Side-chain replacements in a minibinder for a bacterial glycosyltransferase

The target was a bacterial glycosyltransferase: MEPTEGHGTNLRFAVITPSVSERSKYLAEAVASVHATVRAPLEFDVKHHVHVQQEHLSPGAARNALIRESSPEAWLVPLDDDDLLLQRTLHHYADLILHHPGRRWFVADFVRMDRDRRYLPGQDYAAWTFPSSLAMLTSIFRAEHFLQGNVCFHRSLFDEVGGYDETLGMAEDLDLYVRFLLGGHLPLRGAHLSHLHRVHPGNLSRGVDARRHHTDLVRLYQRHAPRMVALGVPPPAASTPDR

The starting binder had 73 residues: MSEEEKLELIEDIIDLFKEVGDDDLTDLAEQAYDNGDFKIAMRLLDLFEKVAEESIYPSKYLRRARYLARRRR

Predicted starting complex, target first:
Amino acid sequence: MEPTEGHGTNLRFAVITPSVSERSKYLAEAVASVHATVRAPLEFDVKHHVHVQQEHLSPGAARNALIRESSPEAWLVPLDDDDLLLQRTLHHYADLILHHPGRRWFVADFVRMDRDRRYLPGQDYAAWTFPSSLAMLTSIFRAEHFLQGNVCFHRSLFDEVGGYDETLGMAEDLDLYVRFLLGGHLPLRGAHLSHLHRVHPGNLSRGVDARRHHTDLVRLYQRHAPRMVALGVPPPAASTPDR
Amino acid sequence: MSEEEKLELIEDIIDLFKEVGDDDLTDLAEQAYDNGDFKIAMRLLDLFEKVAEESIYPSKYLRRARYLARRRR
Repeated sequence: MEPTEGHGTNLRFAVITPSVSERSKYLAEAVASVHATVRAPLEFDVKHHVHVQQEHLSPGAARNALIRESSPEAWLVPLDDDDLLLQRTLHHYADLILHHPGRRWFVADFVRMDRDRRYLPGQDYAAWTFPSSLAMLTSIFRAEHFLQGNVCFHRSLFDEVGGYDETLGMAEDLDLYVRFLLGGHLPLRGAHLSHLHRVHPGNLSRGVDARRHHTDLVRLYQRHAPRMVALGVPPPAASTPDR
Repeated sequence: MSEEEKLELIEDIIDLFKEVGDDDLTDLAEQAYDNGDFKIAMRLLDLFEKVAEESIYPSKYLRRARYLARRRR
């Protein structure tokens, strides 16, 4: 039986959660949130790839190791070990995939919660829509827009760009998405929430401000400078994210 | 809208999400109620309306969401 345009009978999700031992309570909540996934009326497979690292793997190396275990046909969903999926997150991605054959990655919104799962007012994230990879890259490197864990992407796109850069200590996720965009792969925005993002003192990105974000953008631009220049992406502004 | 009318609308949104069986949206809407956060409640309703337009939800839920959205004026 050849696949139809919907791919519904063959959809597989791989939720990717690298973890460290000190977050075992949050990890249990993350695992429970994935297990609560609603899979009706759309039927799809879900595998949660969890690894509690004991040594000094970079964020990208930890994620790459888990992704190597996934099916070549999987749709990959990063989920940090302190975040939660919503029970319908994957169902909404499945619906988008079936209605948009040919798209290999999607972005969505998310909200923030405190350590006790209490919603944090005024801190919602809304993904933007862009008409082109150039427009999206330009906005990212102007510090007007960025992506975090609010993505779903097909294993084939991940493999095409070479996976996470294992040498990066920070912003390995943004680097991956920048490489998707440099390859001309524009995401489709879904109207749903990808996850509940937990804010607590142990966050790895705790204390990030506009200066640090700008430094990351300068580094990422320089890493990809030949392709950025060739595509026409302007470099980050000289100082503040304000132009 | 009065504060009482806003809270009544959020309660109706909670009822909608409970009928849909969406535990996560229900919890977020209940928190919005507890905090008096009308903006997040409306955002949750807008999210659901958009998703219901593009998904396999029974049409009665989309109609209910649109009715509730019209009340916010």

The binder met the target through its second and third helices and their neighboring loops. The site, itself mostly loops, mixed hydrophobic and aromatic target residues (L86, Y119, A191, L193) with charged ones (R88, D95, D109, D124). All structures and binding effects described here, however plausible, were computed rather than measured. Each trial was compared with the parent sequence, meaning the best design up to that point.

1. D22R and E54Q replaced two binder acids: D22, in a loop, formed a salt bridge with target R88, and E54, in helix 3, grazed target D95. The predicted outcome was a large loss of binding. The variant could not be placed reliably, possibly because R22 would repel target R88.

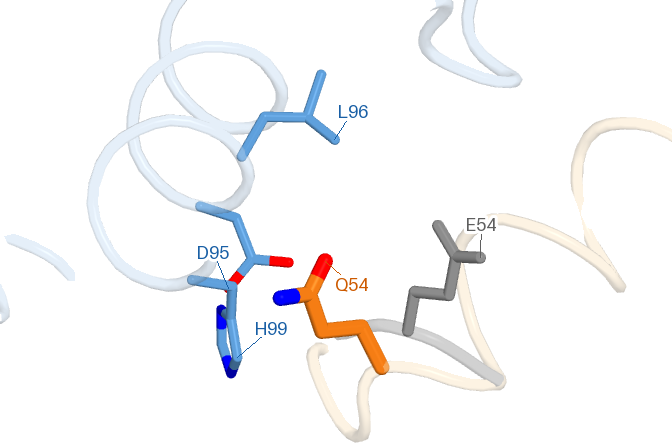
E54Q overlaid on the parent's pose near target D95, L96 and H99, with the old side chain gray, the new one orange and target residues blue. In every panel, a dashed line is a polar contact in that particular model; only those that persist from model to model count as bonds in the text.

2. D22L was paired with R43L in helix 3. D22 bridged to target R88, and R43 to target D109 and D124. The substitutions were roughly neutral for predicted affinity. L22 still rested against target R88, L43 met target L193, and binder K39 took up a bridge to target D124, which may have offset the lost charge pairs. The parent sequence was retained.

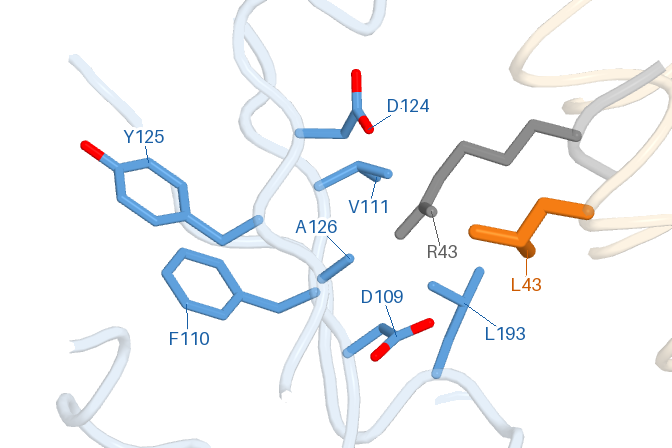
R43L among target D109, V111, D124, Y125 and L193.

3. G21N changed a loop glycine whose backbone hydrogen-bonded to target R88, and I40F enlarged a helix 3 residue lying against target Y119. With both in place, predicted binding rose sharply. N21 made little contact, while F40 reached target V111, Y119 and D124. Binder V20 and N35 gained hydrogen bonds to target R88 and Y119, respectively. The broad ring plausibly filled the surface better, though neither replacement was tested alone. This became the parent sequence.

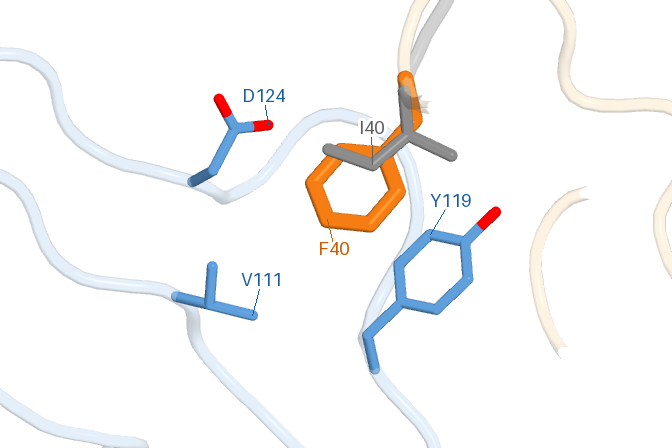
I40F with target V111, Y119 and D124.

4. L28K and Y57S altered a helix 2 leucine that brushed target V111, Y119, L193 and L196, and a loop tyrosine that leaned on and hydrogen-bonded to target R88. They made modelled binding much weaker, and no dependable complex emerged. A charge in such hydrophobic surroundings was probably costly, as losing the ring may have been.

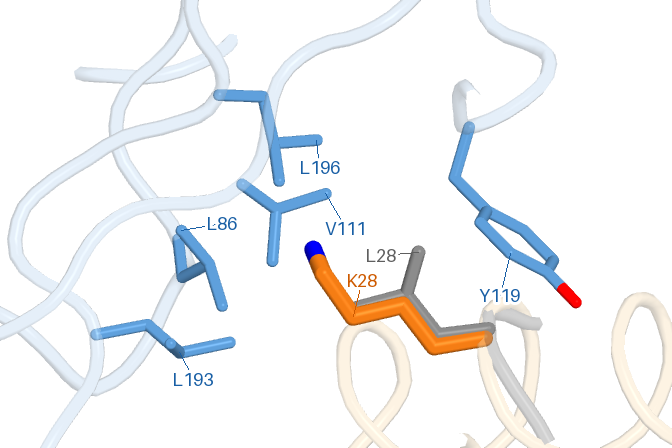
L28K overlaid on the parent's pose near target L86, V111, Y119, L193 and L196.

5. D22P and E54A removed the acid paired with target R88 and the acid sitting near like-charged target D95. The computed outcome was a large loss of binding, with no trustworthy placement. Any relief from repulsion was perhaps outweighed by the missing bridge or by proline constraining the loop.

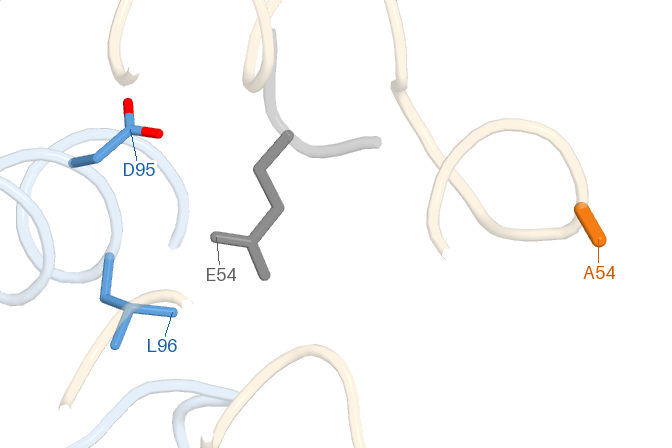
E54A overlaid on the parent's pose near target D95 and L96.

6. F40D and L47K put charges on helix 3, where F40 covered target V111, Y119 and D124, and L47 touched target L193. The substitutions greatly reduced predicted affinity. K47 gained a salt bridge to target D109 but approached target R189, while D40 lost target V111 and sat close to target D124. Repulsion and poorer hydrophobic packing likely outweighed the new bridge.

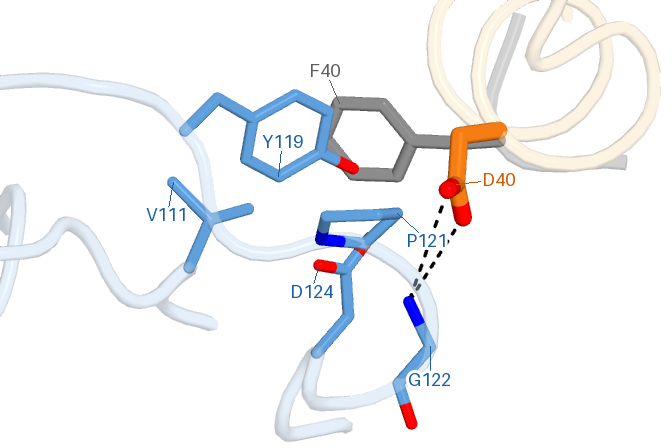
F40D with target V111, Y119, P121, G122 and D124.

7. R43A removed the arginine bridging target D109 and D124, and E54K reversed the charge near target D95. With these in place, expected binding fell steeply, and the binder's position became uncertain. Leucine had been tolerated at position 43 in trial 2, so alanine may have been too small to compensate, or K54 may have been responsible.

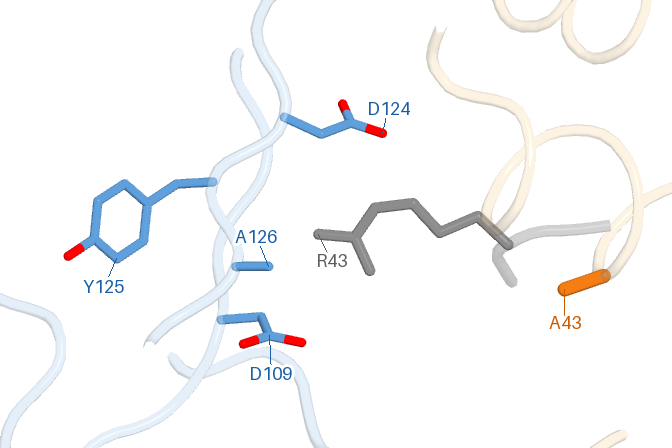
R43A with target D109, D124, Y125 and A126.

8. N21G restored glycine where asparagine skimmed target Q87 and R88, and Y57V removed the tyrosine bonded to target R88. The pair made predicted binding stronger. G21 made little contact, but V57 settled against different partners, target P41 and L42, and the backbone of binder E54 hydrogen-bonded to target H99. A compact hydrophobic residue may have let this loop seat better. Both replacements entered the parent sequence.

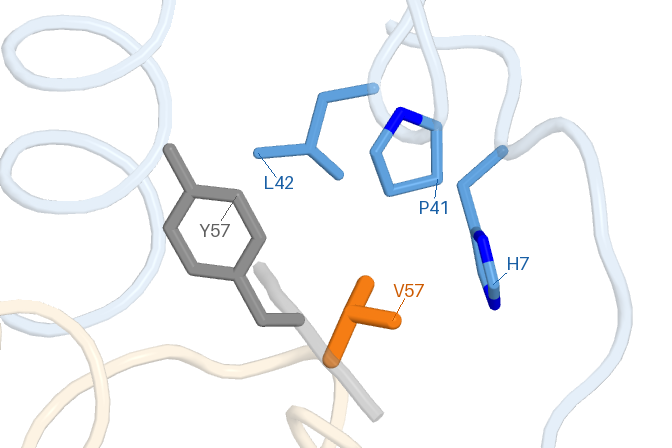
Y57V near target H7, P41 and L42, with the old binder overlaid on the new pose.

9. V20L changed a helix 1 residue that grazed target R88. Q31I changed a helix 2 glutamine that lay against target R118 and Y119 and hydrogen-bonded to the backbone of target R117 and Y119. The predicted outcome was a loss of binding. L20 stayed peripheral, and I31 kept the packing without the hydrogen bonds, suggesting that the amide mattered.

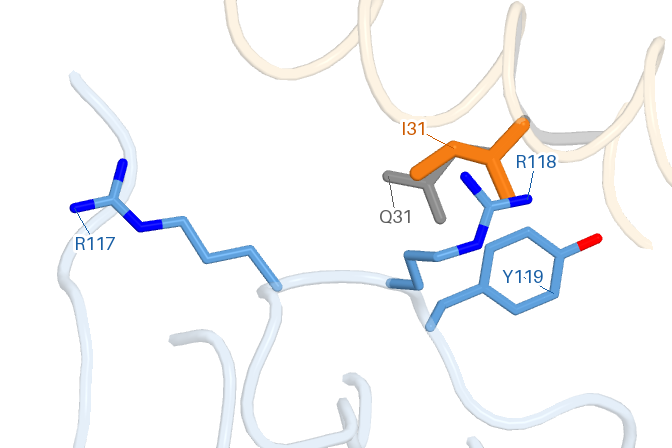
Q31I with target R117, R118 and Y119.

10. D24E lengthened a helix 2 acid that touched target L86 and bonded to the backbone of target Q87, while E54M changed the residue bonded to target H99. The substitutions reduced modelled affinity. E24 kept its contacts, but M54 turned to target L96, and binder I56 lost its hold on target D95 and L98. A shift in the loop after helix 3 seemed the likelier cause.

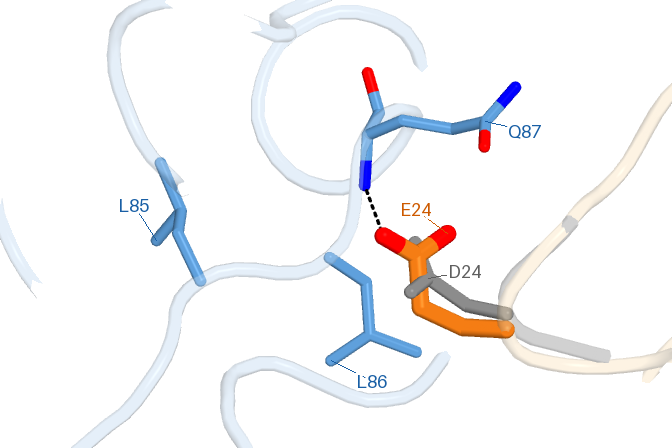
D24E with target L85, L86 and Q87.

11. Q31Y and V57W introduced aromatic rings in place of the glutamine bonded to target R117 and Y119 and the valine against target P41 and L42. With both present, predicted binding fell sharply. Y31 packed without those hydrogen bonds, and W57 left the valine's patch for target R88. Both rings may have been too bulky to reproduce the earlier fit.

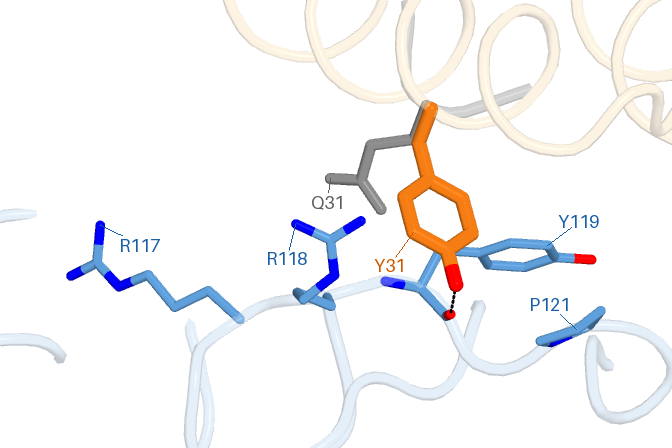
Q31Y with target R117, R118, Y119 and P121.

12. D24L and D27L replaced two helix 2 acids, the first bonded to the backbone of target Q87 and the second just reaching target R117. They made computed binding far weaker, leaving no reliable arrangement to inspect. Leucine's side chain cannot accept a hydrogen bond, so an anchor at position 24 was plausibly lost.

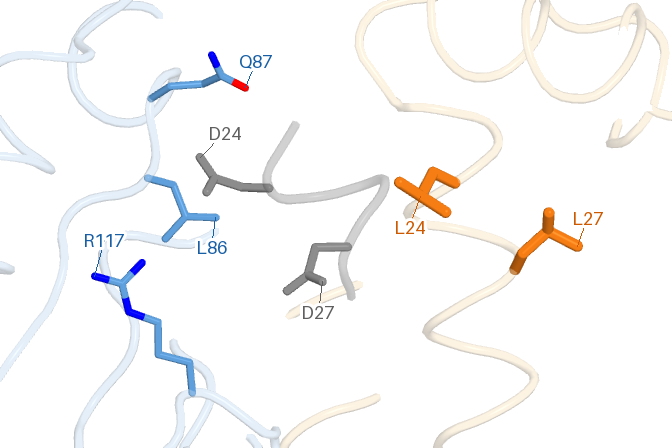
D24L and D27L overlaid on the parent's pose near target L86, Q87 and R117.

13. A32I enlarged a helix 2 residue at the edge of target Y119, and S55N changed a loop serine hydrogen-bonded to target D95. The predicted outcome was a large loss of binding. I32 pressed against target Y119 while binder L28 lost that contact, and N55 found no lasting partner. Crowding, the missing serine bond, or both could have been responsible.

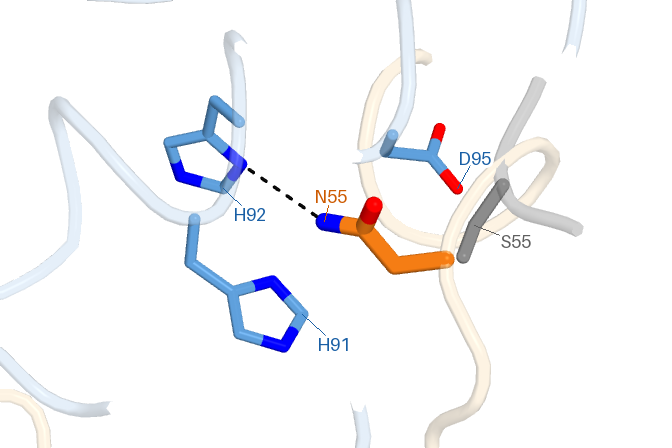
S55N with target H91, H92 and D95.

14. E54I changed the residue bonded to target H99, and I56R replaced a loop isoleucine that lay on target L98 and H99 with its backbone bonded to target D95. The substitutions reduced expected affinity. I54 met target L96, R56 moved to target H7 and P41, and binder V57 lost target P41 and L42. The arginine may have displaced its neighbor.

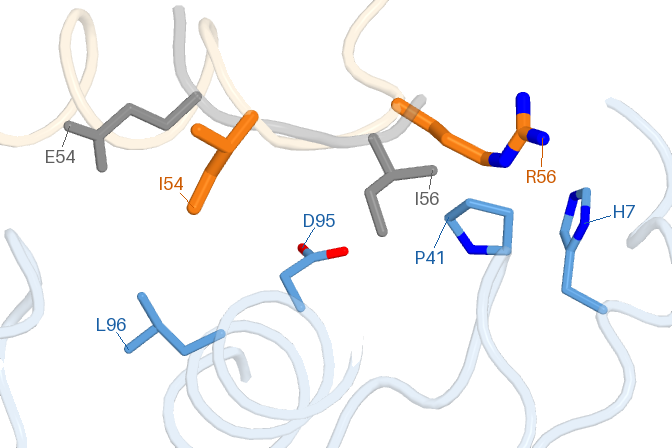
I56R and E54I near target H7, P41, D95 and L96, with the old binder overlaid on the new pose.

15. D37R and E54H replaced a loop acid hydrogen-bonded to target Y119 and the glutamate whose backbone bonded to target H99. With these in place, modelled binding fell. R37 rested on target Y119 and P121, H54 only brushed target D95 and H99, and binder Q31 lost its packing. The new contact apparently did not repay the missing hydrogen bonds.

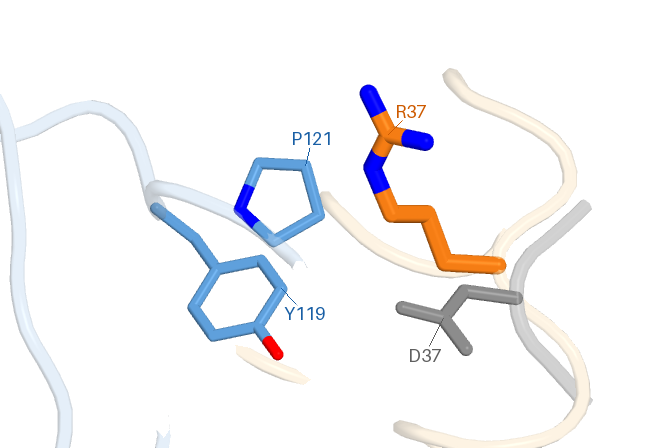
D37R with target Y119 and P121.

16. D22L removed the acid bridged to target R88, and D34N neutralized a helix 2 residue that grazed target R118. They made predicted binding much weaker. L22 still touched target R88, N34 had no steady partner, and binder F40 and L47 each lost some packing. D22L had been tolerated in trial 2, so the bridge may have mattered more in this parent sequence, or D34N carried a cost that the contacts did not explain.

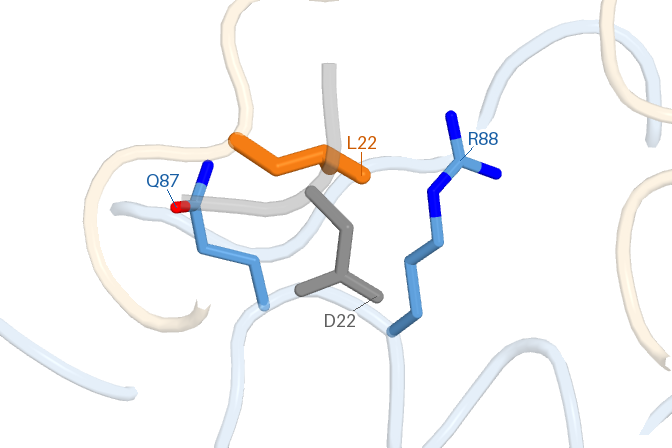
D22L with target Q87 and R88.

The best design came from trial 8. It differed from the start by I40F and Y57V and was predicted to bind far more strongly: MSEEEKLELIEDIIDLFKEVGDDDLTDLAEQAYDNGDFKFAMRLLDLFEKVAEESIVPSKYLRRARYLARRRR

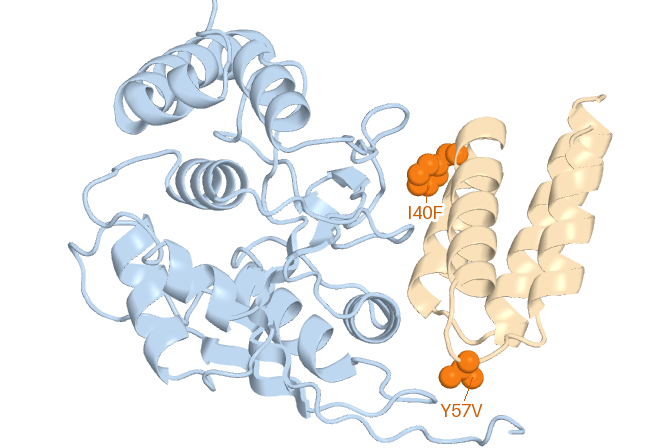
The final complex, with the target pale blue, the binder pale orange and side chains that differ from the start as orange spheres.

The predictions favored a hydrophobic center on the binder: an aromatic F40 across target V111 and Y119, L28 beside it, and L47 and V51 over the target stretch from A191 to L193. In the loop after helix 3, they favored a small hydrogen-bonding S55 for target D95, followed by aliphatic I56 and V57 for target L98, P41 and L42.

Around that center, the preferred binder offered specific polar partners: acidic D22 for target R88, D24 and Q31 for the target backbone, N35 and D37 for target Y119, and basic R43 for target D109 and D124, although D22 and R43 were replaceable together in the starting design. Every variant that changed E54 fared worse. Because replacements came in pairs, these individual preferences remain inferences. Overall, the predictions favored keeping charges out of the hydrophobic positions, avoiding extra bulk at positions 31, 32 and 57, and not trading hydrogen bonds for packing alone.